Q: What is the target?

A: It is amicyanin from Alphaproteobacteria, and the sequence may cover just one domain of the protein.

Q: And where is the site?

A: It lies in loops, at target residues F23, Q45, E46, I47, Q49, A61, D63, T64, T83, L84 and H85. Both the structures and the changes in binding described here are a computer model's predictions, not measurements.

Q: The binder is a nanobody, numbered sequentially along its chain.

The target sequence is: MLSSAITAPVTAADSSQITIQSFAFSPQDITVPIGTTVTWTNRDQEIHQVVSATKTFRSAALDTGDAFSYAFTAAGTFQYTCTLHPHMTGTVHVVAKP

The starting binder is: QVQLVESGGGSVQAGGSLRLSCAASGKIDSDYIMGWFRQAPGKEREGVAALVIKIGWTYYADSVKGRFTVSLDNAKNTVYLQMNSLKPEDTALYYCAAKNGYRGRPRDPKTYAYWGQGTQVTVSA

Folding the sequences together gives this model.
Amino acid sequence: MLSSAITAPVTAADSSQITIQSFAFSPQDITVPIGTTVTWTNRDQEIHQVVSATKTFRSAALDTGDAFSYAFTAAGTFQYTCTLHPHMTGTVHVVAKP
Amino acid sequence: QVQLVESGGGSVQAGGSLRLSCAASGKIDSDYIMGWFRQAPGKEREGVAALVIKIGWTYYADSVKGRFTVSLDNAKNTVYLQMNSLKPEDTALYYCAAKNGYRGRPRDPKTYAYWGQGTQVTVSA
């Protein structure tokens, strides 16, 4: 019994975007394949920071319009927050490429 | 609740240096933002430098980047503005200011609650 599976194409986009606005990360939770570069852009008037719980990544302060990018090269779950606003949280889930 | 007193202003020739001091009467805890502002006659008060103490982040106006440095001495409860390579355009009344919390831009004077009386800096050609 031979079954031909149509494999979904690997997501070609090696980038994903997170907006910082209204003291929130949007989307708050994302799932990306290994090799994805995630970019945070601050659209608040306030300064913010992106700091992972395990210190895998830590941005400088992000003024209005500033962006921070990080390339995820290992699978895992990466929780992060803004140091100045600790209730601002988000998660990047990094999964192996098919 | 926090009183701020600036000192260190004066007259200097272009290319010279001055260090301004801002002594605080109350403890400057880590949730403060400290700012330096300046106002020339007939102009609005503008942000020159700011220090977000909790994360060690500094802001500088484009006109002073590379020439001015803001710092904090916790033991002396004093914020400094080191001003190097001074230009006549830097002539102004300089104010130290403080705010508690992270709403608004660190360079926006309207969000600061505590202000010093100012110290004059005059830079001659």
């Amino acid at each position: 019994m031979l079954s031909s599976a149509i494999t979904a194409p690997v997501t070609a986009a090696d980038s994903s975007q997170i907006t910082i606005q209204s003291f929130a990360f949007s989307p708050q939770d994302i799932t990306v394949p290994i090799g994805t570069t995630v970019t945070w852009t601050n659209r608040d008037q306030e300064i913010h920071q992106v700091v992972s719980a395990t210190k895998t990544f830590r941005s400088a302060a992000l003024d209005t319009g500033d962006a921070f990018s990080y390339a995820f090269t290992a699978a895992g779950t990466f929780q992060y927050t803004c140091t100045l606003h600790p209730h601002m949280t988000g998660t990047v889930h990094v999964v192996a490429k098919p | 609740q926090v009183q701020l007193v600036e000192s260190g202003g004066g007259s200097v020739q272009a290319g010279g240096s001055l260090r301004l001091s801002c002594a605080a009467s109350g403890k400057i805890d880590s949730d403060y933002i400290m700012g330096w502002f300046r106002q020339a006659p007939g102009k609005e008060r503008e942000g020159v430098a700011a220090l977000v103490i909790k994360i060690g982040w500094t802001y500088y106006a484009d006109s002073v980047k590379g020439r001015f440095t803001v710092s904090l001495d916790n033991a002396k409860n004093t914020v400094y503005l080191q001003m190097n390579s001074l230009k006549p355009e830097d002539t102004a009344l300089y104010y130290c200011a403080a705010k508690n919390g992270y709403r608004g831009r660190p360079r926006d004077p309207k969000t600061y609650a505590y202000w010093g009386q100012g110290t004059q800096v005059t830079v001659s050609a």

How do they meet?

A: In the binder's CDR2, V52, K54 and I55 gather around target L84, with I55 also touching T83, while W57 lies against target I47 and A61. In CDR3, Y102 contacts target L84 and H85, R103 meets F23, R105 meets Q45, and P106 rests on I47. Binder G104 makes a backbone hydrogen bond to target E46, and R107 forms a salt bridge with D63. This design is the baseline until a better one replaces it.

Q: What does R105→K do in the binder's CDR3?

A: It is predicted to be harmless. Lysine lies against target Q45 as arginine does and keeps the positive charge, so arginine's particular tip seems dispensable. With nothing gained, the baseline keeps R105.

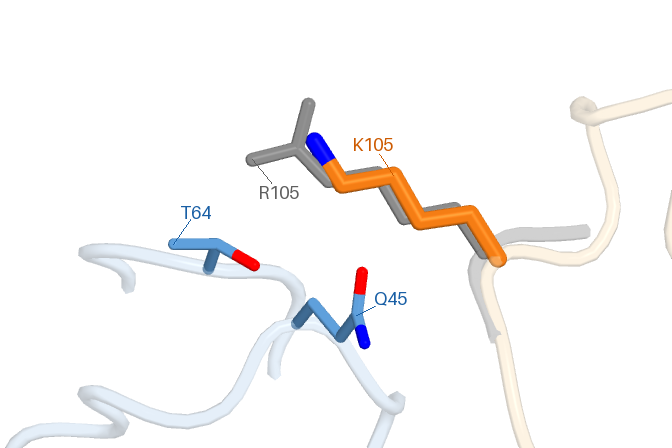
R105→K beside target Q45 and T64, with the old side chain gray, the new one orange and target residues blue. In every panel, a dashed line is a polar contact in that particular model; some don't hold up in repeat predictions, and the text doesn't count them.

Q: What about I55→L in CDR2?

A: That mutation is predicted to be harmful. Isoleucine sits against target T83 and L84, whereas the leucine design cannot be placed reliably on the target. The two are equal in size but branch at different points, which suggests that shape matters here.

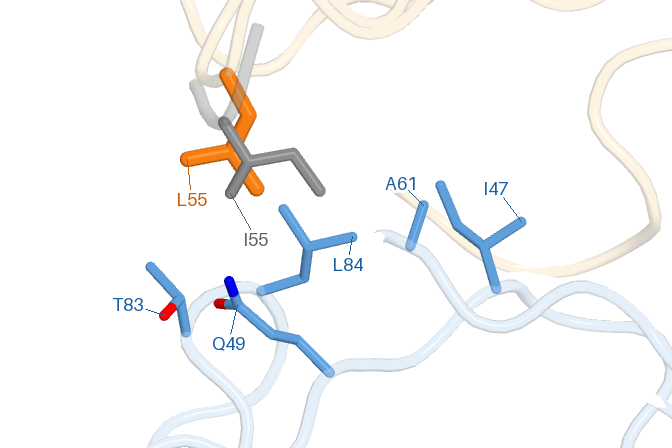
I55→L with target I47, Q49, A61, T83 and L84.

Q: And I55→V?

A: The prediction is that it is very harmful. Valine branches like isoleucine but is a carbon shorter, so it may fall short of target T83 and L84. No dependable pose emerges to confirm that, and I55 stays.

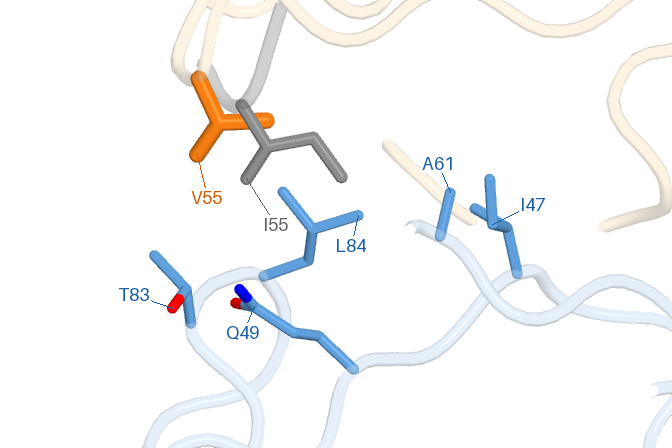
I55→V with target I47, Q49, A61, T83 and L84.

Q: How does R105→T fare?

A: It comes out as harmless in the prediction. The short, uncharged threonine only grazes target Q45, so neither arginine's charge nor its contact there appears to contribute much. The baseline is unchanged.

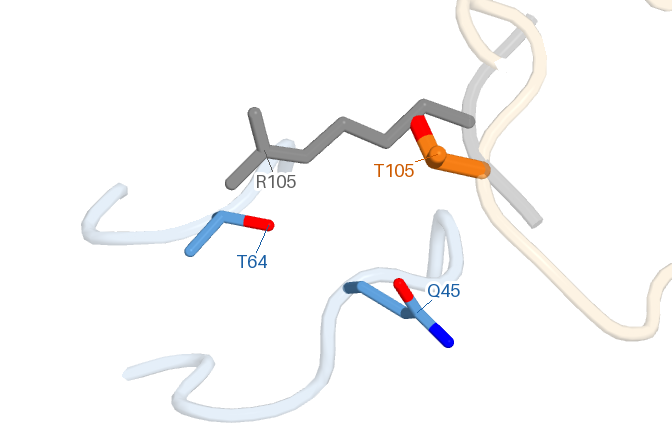
R105→T near target Q45 and T64.

Q: What happens with R105→D?

A: This one is predicted to be harmful. The arginine contact with target Q45 gives way to an uncertain binding pose. Since short threonine is tolerated, charge is the likelier cause: aspartate brings a negative group to a site that already holds target E46 and D63.

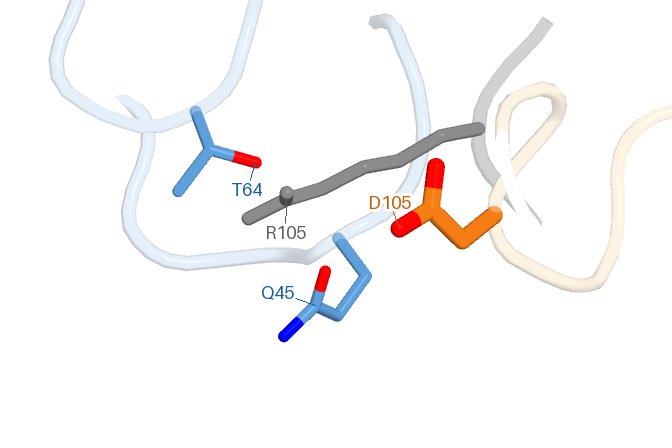
R105→D near target Q45 and T64.

Q: What does Y102→W do in CDR3?

A: The larger ring is predicted to be harmless. Tyrosine touches both target L84 and H85, while tryptophan keeps L84 and loses H85. An aromatic face against the leucine may be enough to hold level, and the baseline retains tyrosine.

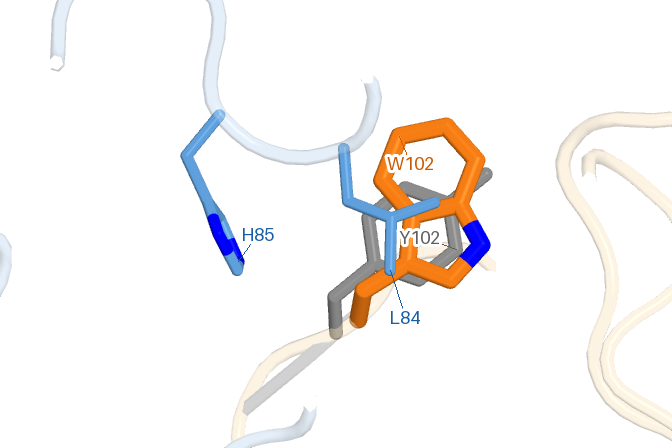
Y102→W with target L84 and H85.

Q: And Y102→F?

A: Phenylalanine is predicted to be helpful. It keeps the packing on target L84 and H85 and adds a backbone hydrogen bond to H85. Removing tyrosine's hydroxyl may let the residue settle into a better position for that bond. F102 enters the baseline.

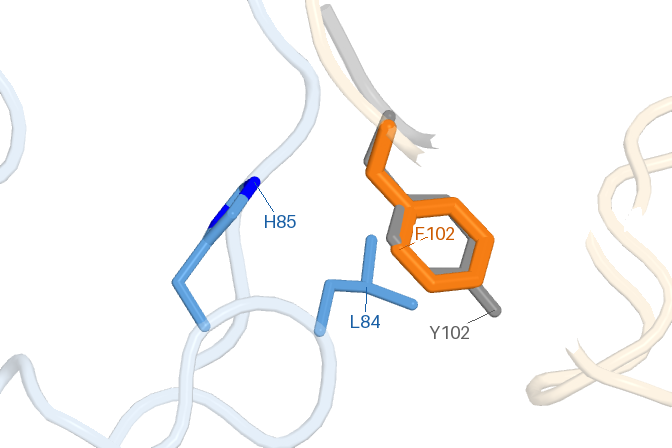
Y102→F with target L84 and H85.

Q: What about W57→Y in CDR2?

A: On this baseline, it is predicted to be harmless. Tyrosine covers target I47 and A61 as tryptophan does, so either ring seems to suit that nonpolar patch. The mutation is not carried forward.

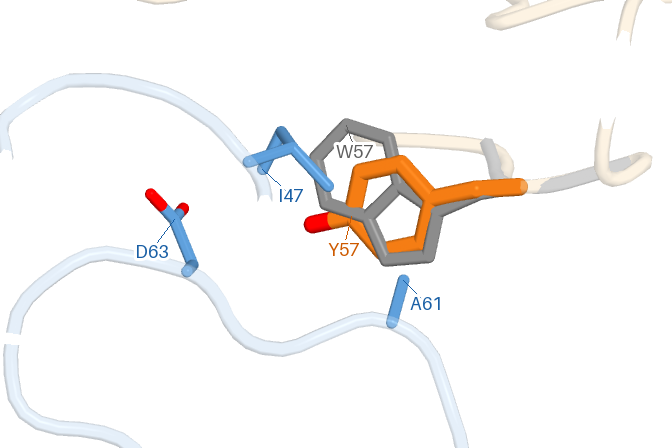
W57→Y with target I47, A61 and D63.

Q: How does R105→H turn out?

A: The prediction has it as helpful. Where arginine leans on target Q45, histidine hydrogen-bonds to target D63. Binder W57 also gains contact with D63, while binder R107 loses its salt bridge to it. The new arrangement around the aspartate apparently outweighs that loss, and H105 joins F102 in the baseline.

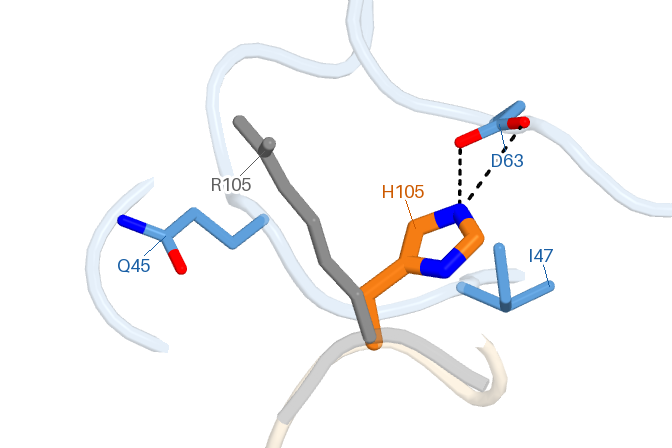
R105→H with target Q45, I47 and D63.

Q: What does P106→M do next door?

A: It is predicted to be very harmful. Proline rests on target I47, whereas methionine also reaches A61 and D63 and makes a backbone hydrogen bond to D63. The pose shifts, however. Binder I55 picks up target Q49, W57 picks up A60, and F102 forms a backbone-to-backbone hydrogen bond with I47. Meanwhile, binder V52 leaves target L84, and K54 and I55 leave T83. The new contacts seem a poor trade for CDR2's original seating, so P106 stays.

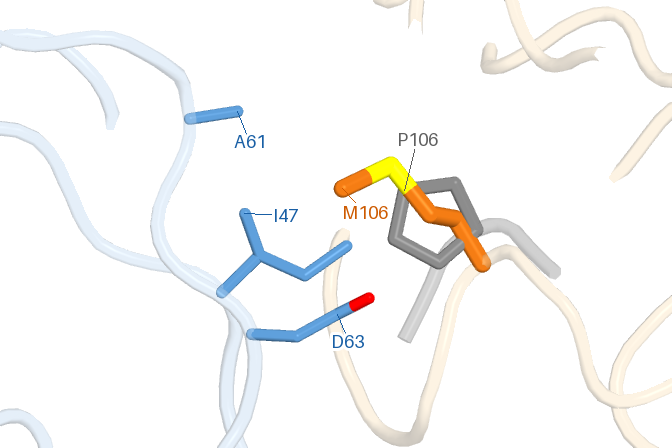
P106→M with target I47, A61 and D63, the old binder overlaid on the new pose.

Q: What about F102→Q?

A: Glutamine is predicted to be harmful. It still touches target L84 and H85, but the backbone hydrogen bond to H85 disappears. A flexible polar chain is probably a poorer partner for leucine than a flat ring is.

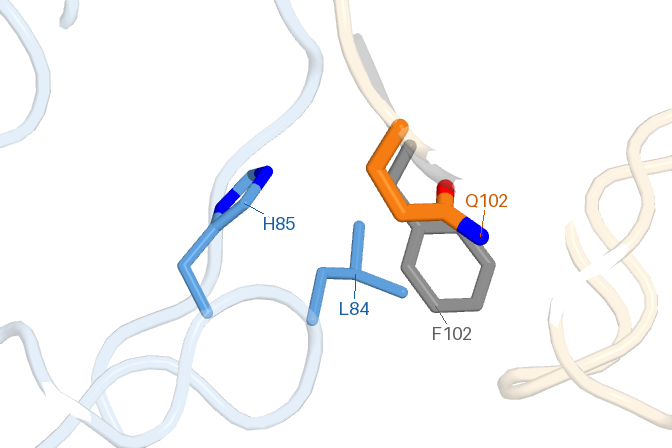
F102→Q with target L84 and H85.

Q: And F102→L?

A: The predicted effect is very harmful. Phenylalanine's fit against target L84 and H85 is replaced by a pose too uncertain to read. Being hydrophobic seems insufficient, since the residues that do best here are all aromatic. The baseline keeps F102.

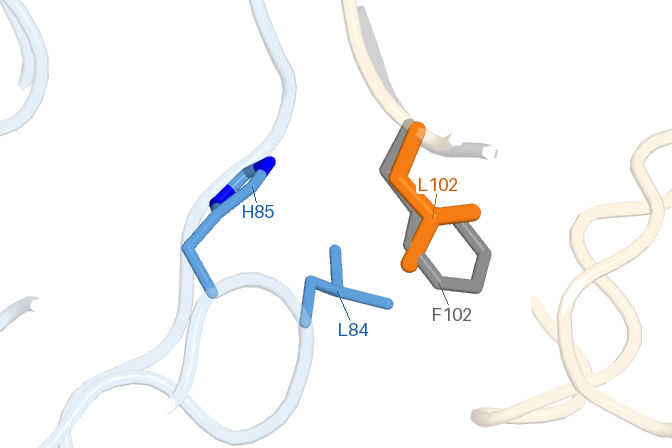
F102→L with target L84 and H85.

Q: How does G104→H fare in CDR3?

A: It is predicted to be harmful. The backbone hydrogen bond to target E46 survives, so the contacts do not explain the decline. The loop may need glycine's conformational freedom, and G104 is retained.

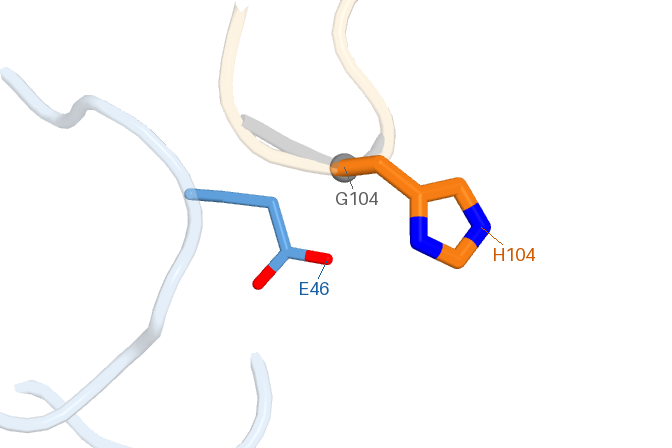
G104→H with target E46.

Q: What happens with I55→N?

A: Asparagine is predicted to be very harmful. It puts a polar amide where isoleucine packs against target T83 and L84, and the model finds no trustworthy pose. Together with leucine and valine, this suggests a need for both isoleucine's shape and its nonpolar surface. I55 remains.

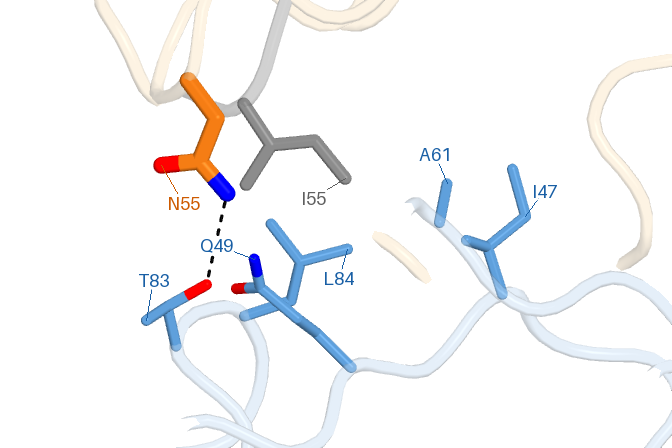
I55→N with target I47, Q49, A61, T83 and L84.

Q: And P106→V?

A: That mutation is predicted to be very harmful. Proline contacts target I47, but the valine design has no reliable placement. Both valine and methionine are hydrophobic, yet neither restrains the backbone as proline does, so P106 may be holding CDR3 in shape. It stays.

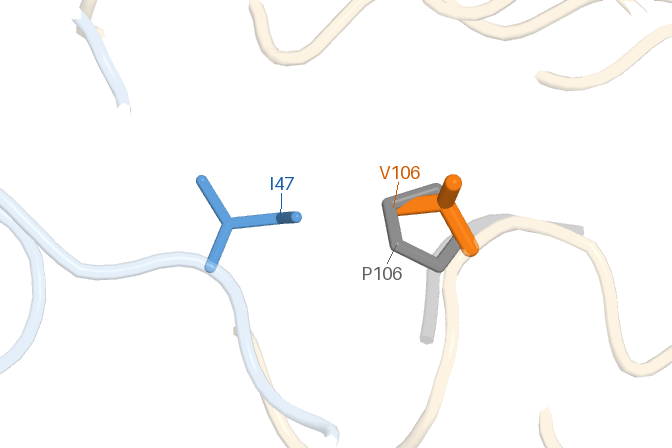
P106→V with target I47, the variant overlaid on the earlier design's pose.

Q: What does W57→Y do on the present baseline?

A: Here it is predicted to be helpful. Tyrosine keeps tryptophan's contacts with target I47, A61 and D63 and adds a hydrogen bond to D63, plausibly through its hydroxyl. The only sequence difference from the earlier, harmless attempt is H105, which seems to rearrange this corner so that the bond can form. Y57 enters the baseline.

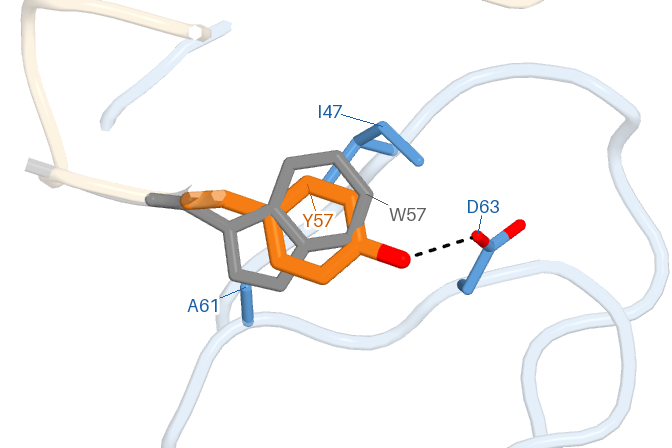
W57→Y with target I47, A61 and D63.

Q: What about Y59→H in CDR2?

A: The prediction marks it as harmful. Either residue only brushes target D63, but with histidine, binder Y57 loses both its packing and its hydrogen bond to D63. Y59 may therefore act indirectly, by positioning Y57, and the baseline keeps it.

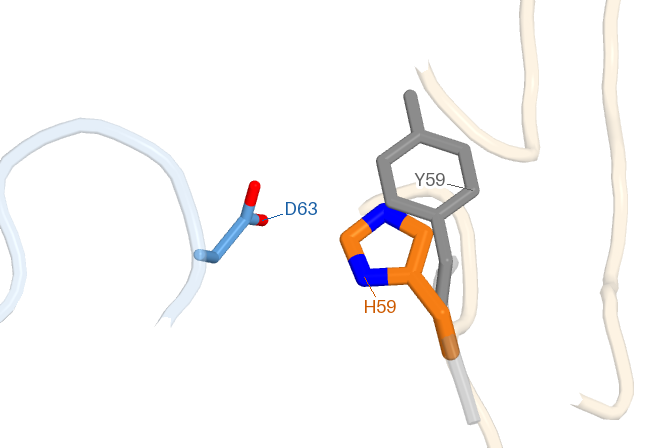
Y59→H near target D63.

Q: Which design is best overall?

A: The one carrying W57→Y, Y102→F and R105→H. It is predicted to bind far better than the start, with a confidently modelled interface.

Its sequence is: QVQLVESGGGSVQAGGSLRLSCAASGKIDSDYIMGWFRQAPGKEREGVAALVIKIGYTYYADSVKGRFTVSLDNAKNTVYLQMNSLKPEDTALYYCAAKNGFRGHPRDPKTYAYWGQGTQVTVSA

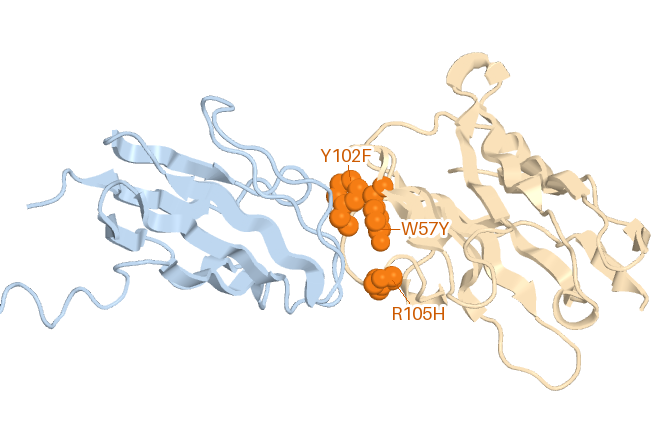
The final complex, with the target pale blue, the binder pale orange and the side chains that differ from the start as orange spheres.

Q: What does this target want from a binder?

A: The predictions favor close nonpolar packing around target T83 and L84, supplied by binder V52, K54 and especially isoleucine at 55. Binder position 102 prefers an aromatic ring against target L84 and H85, with phenylalanine the best of those tried. Target D63 is best served by hydrogen bonds from binder H105 and Y57, with Y57 also covering I47 and A61, and Y59 apparently supporting it. In CDR3, the predictions favor keeping glycine at 104 by target E46 and proline at 106 on I47, while R103's contact with F23 remains untested.

They disfavor aspartate at binder position 105, nonaromatic residues at 102, histidine at 59 or 104, and even conservative substitutes for I55. They also warn against replacing P106, even for extra contacts, if that unseats CDR2 from target T83 and L84.